Mutating an Antibody Fv Against a Streptomyces Peptidoglycan-Binding Protein

The surface covered by this antibody Fv lay on a peptidoglycan-binding protein from an unclassified Streptomyces, possibly represented by just one of its domains. Helices and adjoining loops formed the patch, which mixed tryptophan, methionine and leucine with small polar and charged side chains. Nothing was measured at the bench; all structures and outcomes were computed predictions.

Target sequence: MLRQGDSGPAVVELQQRLAQLSLYRGRADGRYDGDVADAVRTFQSWTGVDSDPPGVYGAPTRRALESMTRQP

Starting Fv: VH: EVQLQQSGAELARPGASVKLSCKASGYTFTNSYIQWVKQRPGQGLEWIGAIYPGTGTARYIQNFKGKATLTADKSSSTAYMQLSSLASEDSAVYYCARTSISNIISGFDYWGQGTSVTVSS VL: DIVMTQSPASLSMAIGEKVTIRCITSTDIKWVLNWYQQKPGEPPKLLISEASKLQPGVPSRFSSSGYGTDFVFTIENMLSEDVADYYCLQDDDLPFTFGGGTKLEIK

Residues are numbered sequentially along each chain, not by an antibody convention, and those marked heavy or light belong to the binder. At the start, target Trp46 was surrounded by heavy Tyr33, Thr99 and Ile104 and by light Asp91 and Phe96. Salt bridges joined light Lys30 to target Asp38 and light Glu50 to target Arg25. Each candidate was made from, and compared with, the best design so far, called the template.

The first candidate carried light F96L, in CDR-L3, and ranked about level with the template. Leucine packed against target Trp46 as phenylalanine had, suggesting that this contact did not require an aromatic ring. The mutation was not kept.

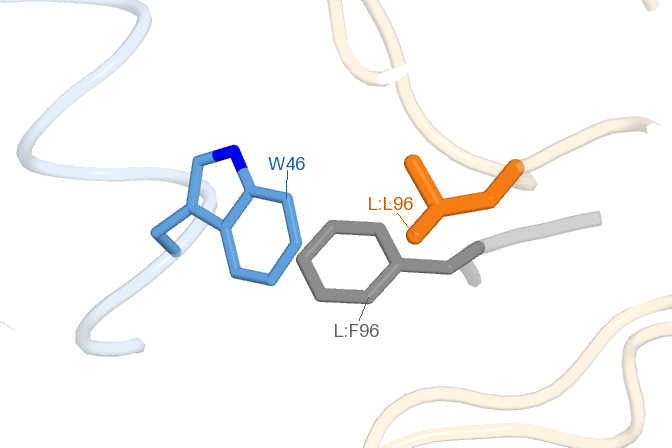
Light F96L beside target Trp46, with the old side chain in gray, the new one in orange and the target in blue. Each close-up shows one of several predicted models, with close polar atoms joined by dashes; some don't hold up in repeat predictions, and the text doesn't count them.

With heavy I101T, in CDR-H3, the modelled interface deteriorated. Isoleucine had rested against target Met68, a nonpolar partner that would suit the smaller, more polar threonine less well. The candidate could not be placed reliably on the target, so this explanation remained tentative.

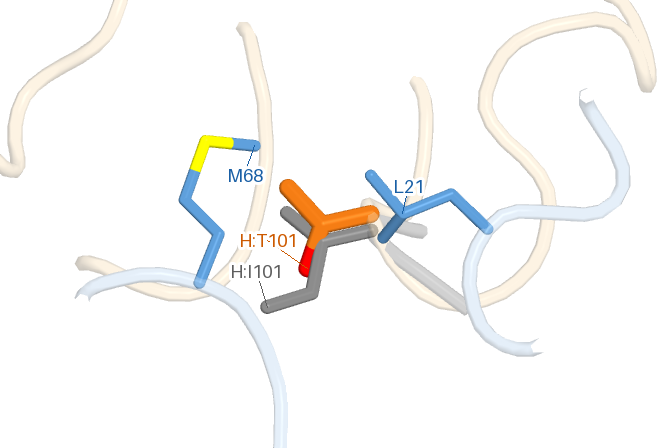
Heavy I101T with target Leu21 and Met68.

Heavy I105T, further along the same loop, made little difference and was set aside. Isoleucine had only grazed target Ser22, Leu23 and Thr42, and threonine brushed target Ser22 and Arg25. There was apparently little packing to lose in this template.

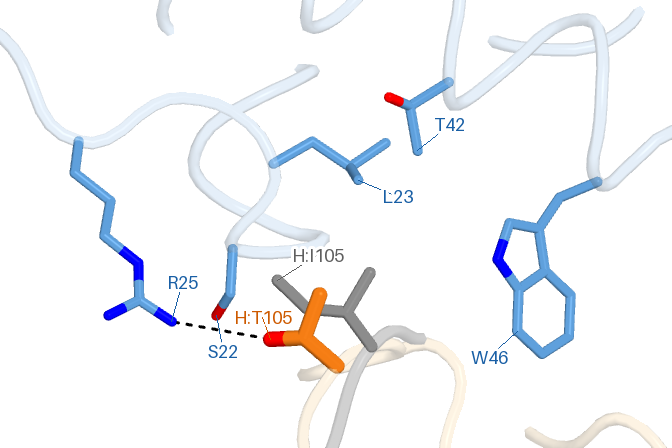
Heavy I105T with target Ser22, Leu23, Arg25, Thr42 and Trp46.

Heavy I104V came out behind in the prediction. The original CDR-H3 isoleucine lay against both Leu23 and Trp46 of the target, whereas the valine candidate had no dependable docked structure. Valine is one carbon shorter and may have been unable to span these hydrophobic residues.

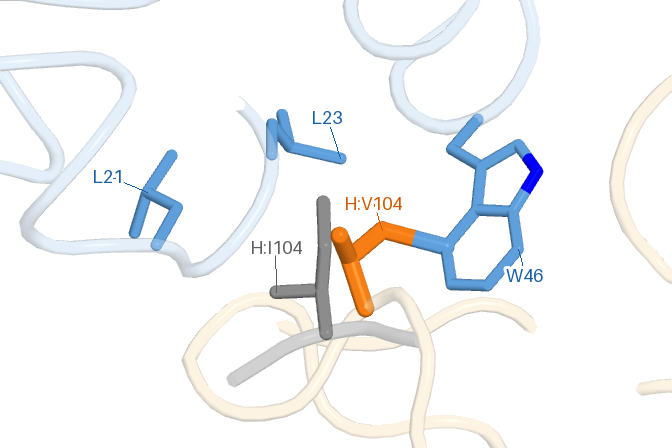
Heavy I104V with target Leu21, Leu23 and Trp46.

Light D93L, in CDR-L3, ranked far better and became the template. Aspartate had formed a hydrogen bond to target Ser45, while leucine only skimmed target Arg41, Thr42 and Ser45. The gains appeared elsewhere: heavy Ile105 settled against target Leu23 and Trp46, and light Asp92 gained a backbone hydrogen bond with target Trp46, although light Leu94 stopped packing against target Ser45. Replacing the aspartate may have allowed the loops to seat more closely around the tryptophan, an effect reaching well beyond the mutated residue.

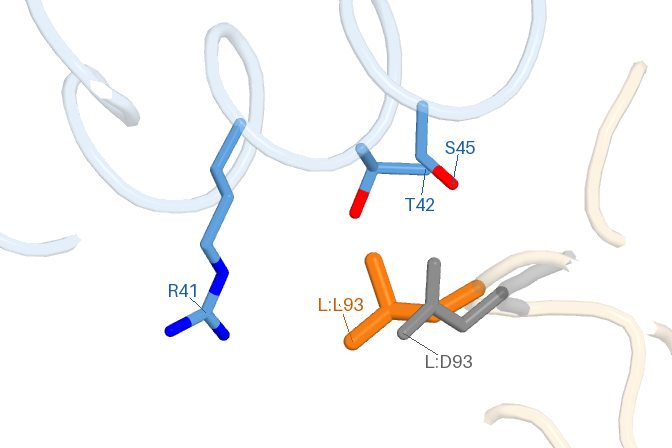
Light D93L with target Arg41, Thr42 and Ser45.

At the same position, light L93W made the modelled interface deteriorate sharply, so leucine stayed. Tryptophan pressed against target Arg41 and Ser45, which leucine had hardly reached. Light Leu94 regained its packing, and heavy Arg59 moved a hydrogen bond from the backbone of target Ser45 to that of Gly48. However, the recently gained contacts of heavy Ile105 and light Asp92 with target Trp46 disappeared. The bulky ring seemed to gain local contact at the expense of the overall fit.

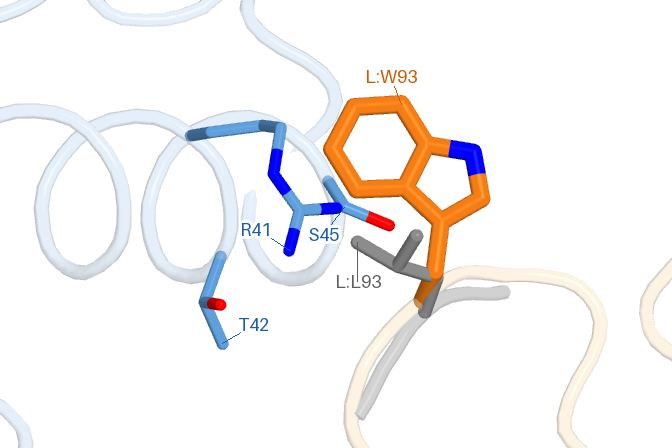
Light L93W with target Arg41, Thr42 and Ser45.

The candidate with heavy N103T, in CDR-H3, ranked worse. Asparagine had made only glancing contact with target Leu21, Ser22 and Arg25 in the template, and threonine packed against that leucine. Other contacts formed, including a hydrogen bond from heavy Tyr33 to the backbone of target Trp46. Yet heavy Tyr33 left target Met68, and heavy Ser102 lost its backbone hydrogen bond with target Ser22. These losses may have outweighed the gains.

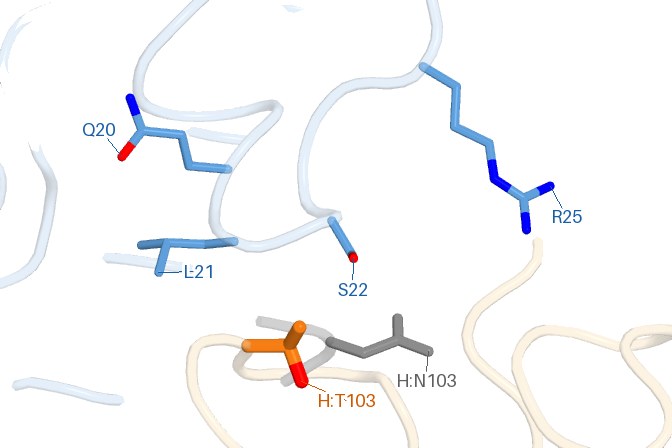
Heavy N103T with target Gln20, Leu21, Ser22 and Arg25.

Heavy R59G, in CDR-H2, fell far behind the template. Arginine had donated a hydrogen bond to the backbone of target Ser45 and lain against target Gly48; glycine, lacking a side chain, scarcely touched target Trp46. The Fv shifted, losing contacts with target Met68, Ser22 and Leu23. The arginine therefore appeared to help orient the whole binder.

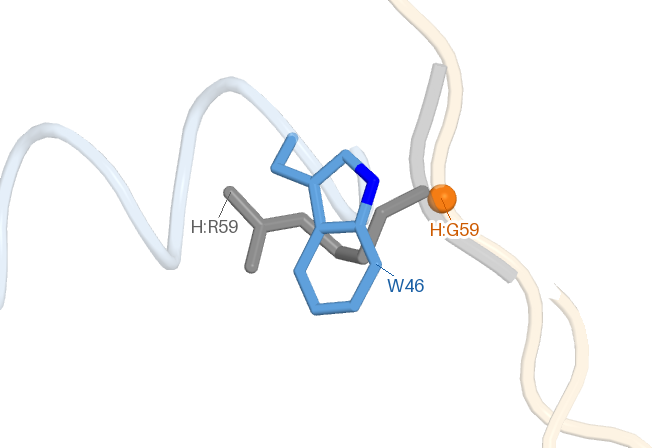
Heavy R59G near target Trp46, with the old binder superimposed on the new pose.

The modelled interface deteriorated greatly with heavy I101E. In this template isoleucine lightly touched target Gln20, Leu21 and Met68, and glutamate retained only faint contact with the first two. So small a change in contacts did not explain the result, though placing a charge beside nonpolar residues could have been costly.

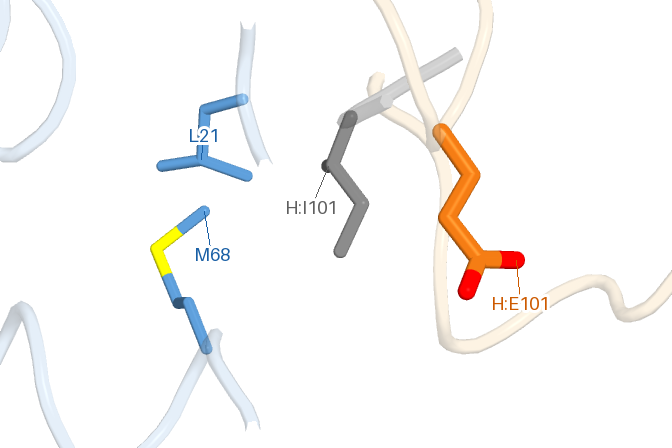
Heavy I101E with target Leu21 and Met68.

Heavy Y52W, in CDR-H2, ranked far worse. Tyrosine had packed against target Met68, a common pairing of an aromatic ring with methionine. No trustworthy arrangement emerged for the tryptophan candidate, whose larger ring may not have fitted.

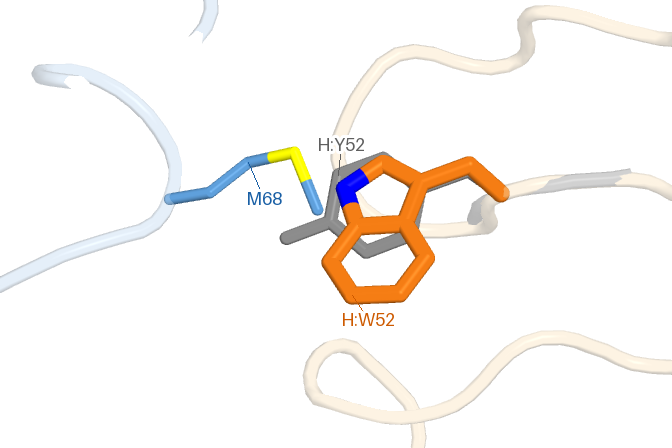
Heavy Y52W near target Met68, with the variant superimposed on the earlier design's pose.

Reversing a charge through heavy R59D left the candidate far behind in the prediction. Its placement on the target was uncertain, but aspartate is much shorter than arginine and could not donate the same hydrogen bond to the backbone of target Ser45. Together with the glycine result, this suggested a need for a long donor side chain.

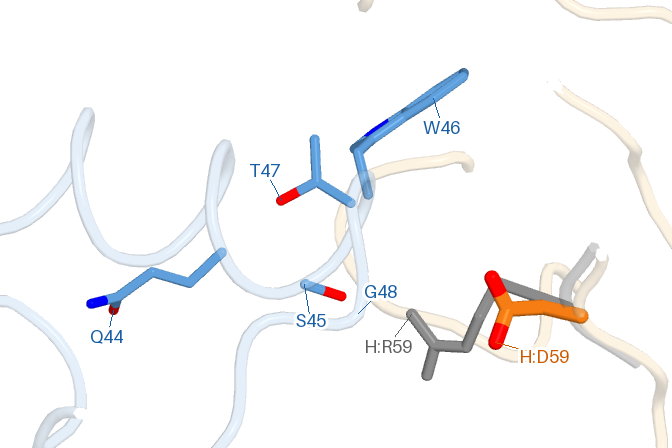
Heavy R59D with target Gln44, Ser45, Trp46, Thr47 and Gly48.

Heavy S102T added a single methyl group to CDR-H3 and ranked far worse. Serine's backbone hydrogen bond with target Ser22 gave way to marginal contact with target Gln20, Leu21 and Ser22. Threonine branches close to the main chain and may have disturbed the loop geometry needed for that bond.

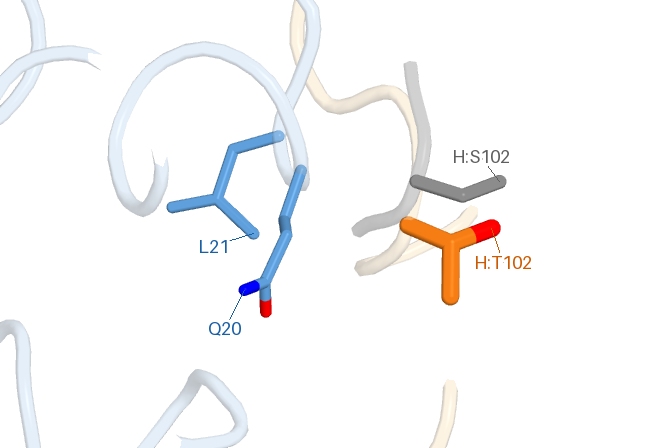
Heavy S102T with target Gln20 and Leu21.

Light K30S, in CDR-L1, came out behind. In this template lysine sat near the like charge of target Arg41, so its removal might have relieved repulsion. Serine, however, made no consistent contact, and heavy Tyr33 lost its packing with target Met68. Lysine may still have offered some attraction to target Asp38, its partner in the starting design.

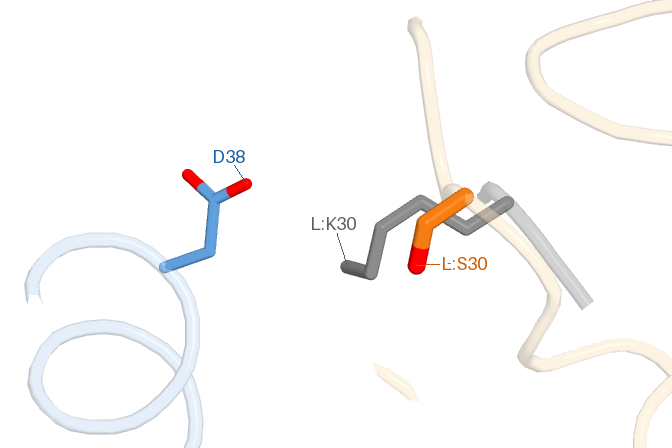
Light K30S with target Asp38.

Heavy Y52F left the ranking essentially unchanged, and tyrosine was retained. Phenylalanine preserved the packing against target Met68. The hydroxyl thus seemed dispensable, while the earlier tryptophan result pointed to a limit on ring size.

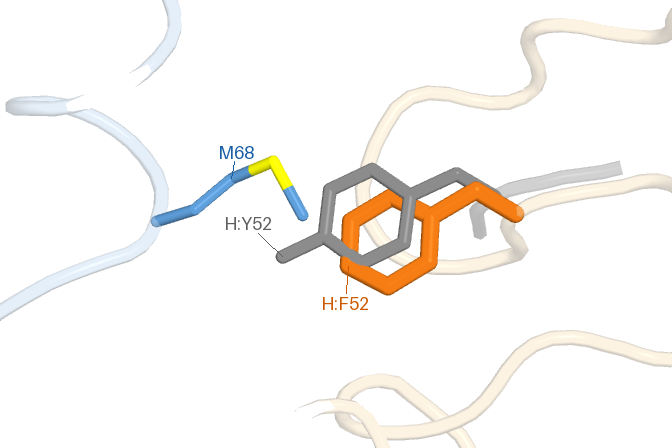
Heavy Y52F with target Met68.

With light D92L, in CDR-L3, the modelled interface improved, and this candidate became the template. Aspartate's hydrogen bond to target Thr42 was replaced by leucine packing against the same residue, while the backbone hydrogen bond with target Trp46 survived. Light Lys30 also left target Arg41 and recovered its salt bridge with target Asp38. Leucine probably suited the threonine's methyl group, and removing a nearby negative charge may have freed the lysine.

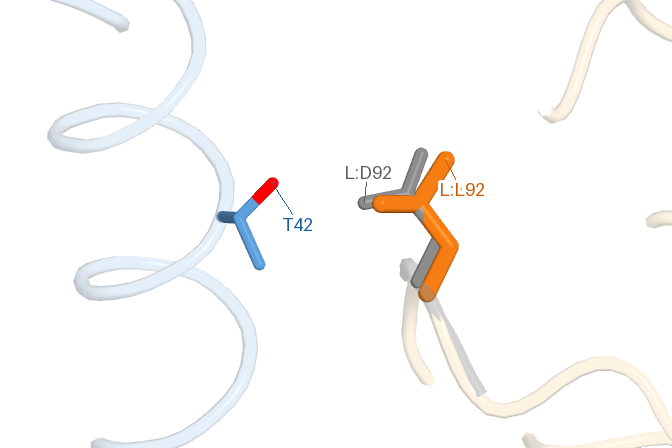
Light D92L with target Thr42.

Heavy T57V, in CDR-H2, ranked alongside the new template and was not carried forward. Both of these similarly shaped side chains only brushed target Thr47. Heavy Ile101 lost its packing against target Met68, without evident cost.

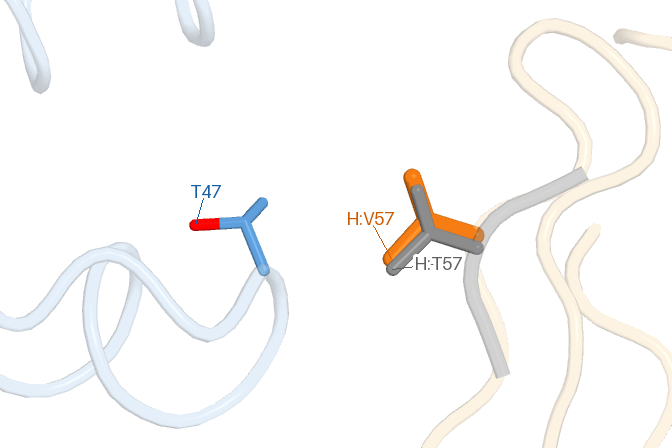
Heavy T57V with target Thr47.

Light L94V came out ahead in the prediction and was kept. The backbone hydrogen bond with target Ser45 persisted, but valine packed against that serine, whereas leucine had leaned on target Trp46. The shorter side chain may have fitted this part of CDR-L3 more snugly against the end of the target helix.

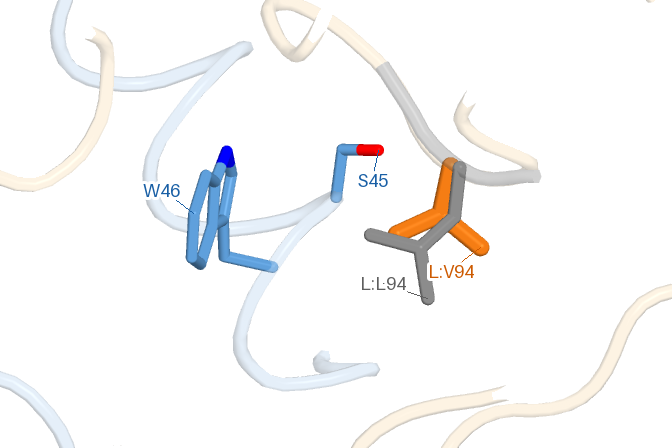
Light L94V with target Ser45 and Trp46.

The best design overall was light D92L + D93L + L94V, with the heavy chain unchanged. It ranked far better than the starting Fv, and its interface was predicted with confidence.

Final Fv: VH: EVQLQQSGAELARPGASVKLSCKASGYTFTNSYIQWVKQRPGQGLEWIGAIYPGTGTARYIQNFKGKATLTADKSSSTAYMQLSSLASEDSAVYYCARTSISNIISGFDYWGQGTSVTVSS VL: DIVMTQSPASLSMAIGEKVTIRCITSTDIKWVLNWYQQKPGEPPKLLISEASKLQPGVPSRFSSSGYGTDFVFTIENMLSEDVADYYCLQDLLVPFTFGGGTKLEIK

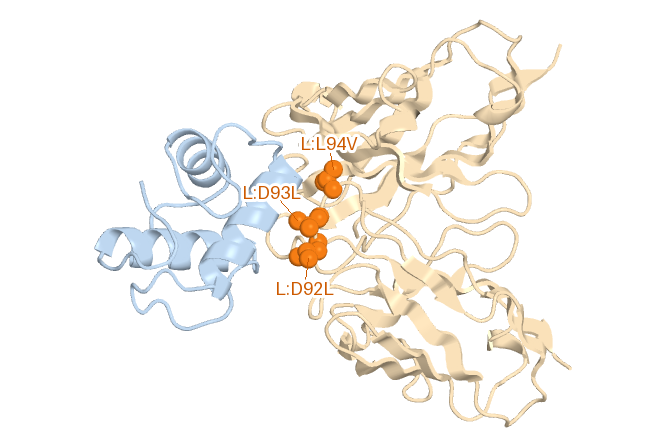
The whole final complex, with the target in pale blue, the binder in pale orange and the side chains that differ from the start as orange spheres.

The predictions favored a binder that enclosed target Trp46 with heavy Tyr33, Thr99, Ile104 and Ile105 and light Asp91 and Phe96, the isoleucines also covering target Leu23. Along the helix bearing target Thr42 and Ser45, they preferred leucine to aspartate at light 92 and 93, and valine at light 94, with the backbone hydrogen bonds intact. Target Met68 was well served by isoleucine at heavy 101 and a single aromatic ring at heavy 52. The favored polar contacts came from arginine at heavy 59, reaching the target backbone, and serine at heavy 102, beside target Ser22. Lysine at light 30 paired with target Asp38, and the untested glutamate at light 50 with target Arg25.

The predictions disfavored tryptophan at light 93 or heavy 52, polar or charged replacements at heavy 101, threonine at heavy 102 or 103, and the shorter side chains tried at heavy 59, heavy 104 and light 30. On this surface, they rewarded moderately sized aliphatic residues in CDR-L3 that left the surrounding contacts with target Trp46 in place.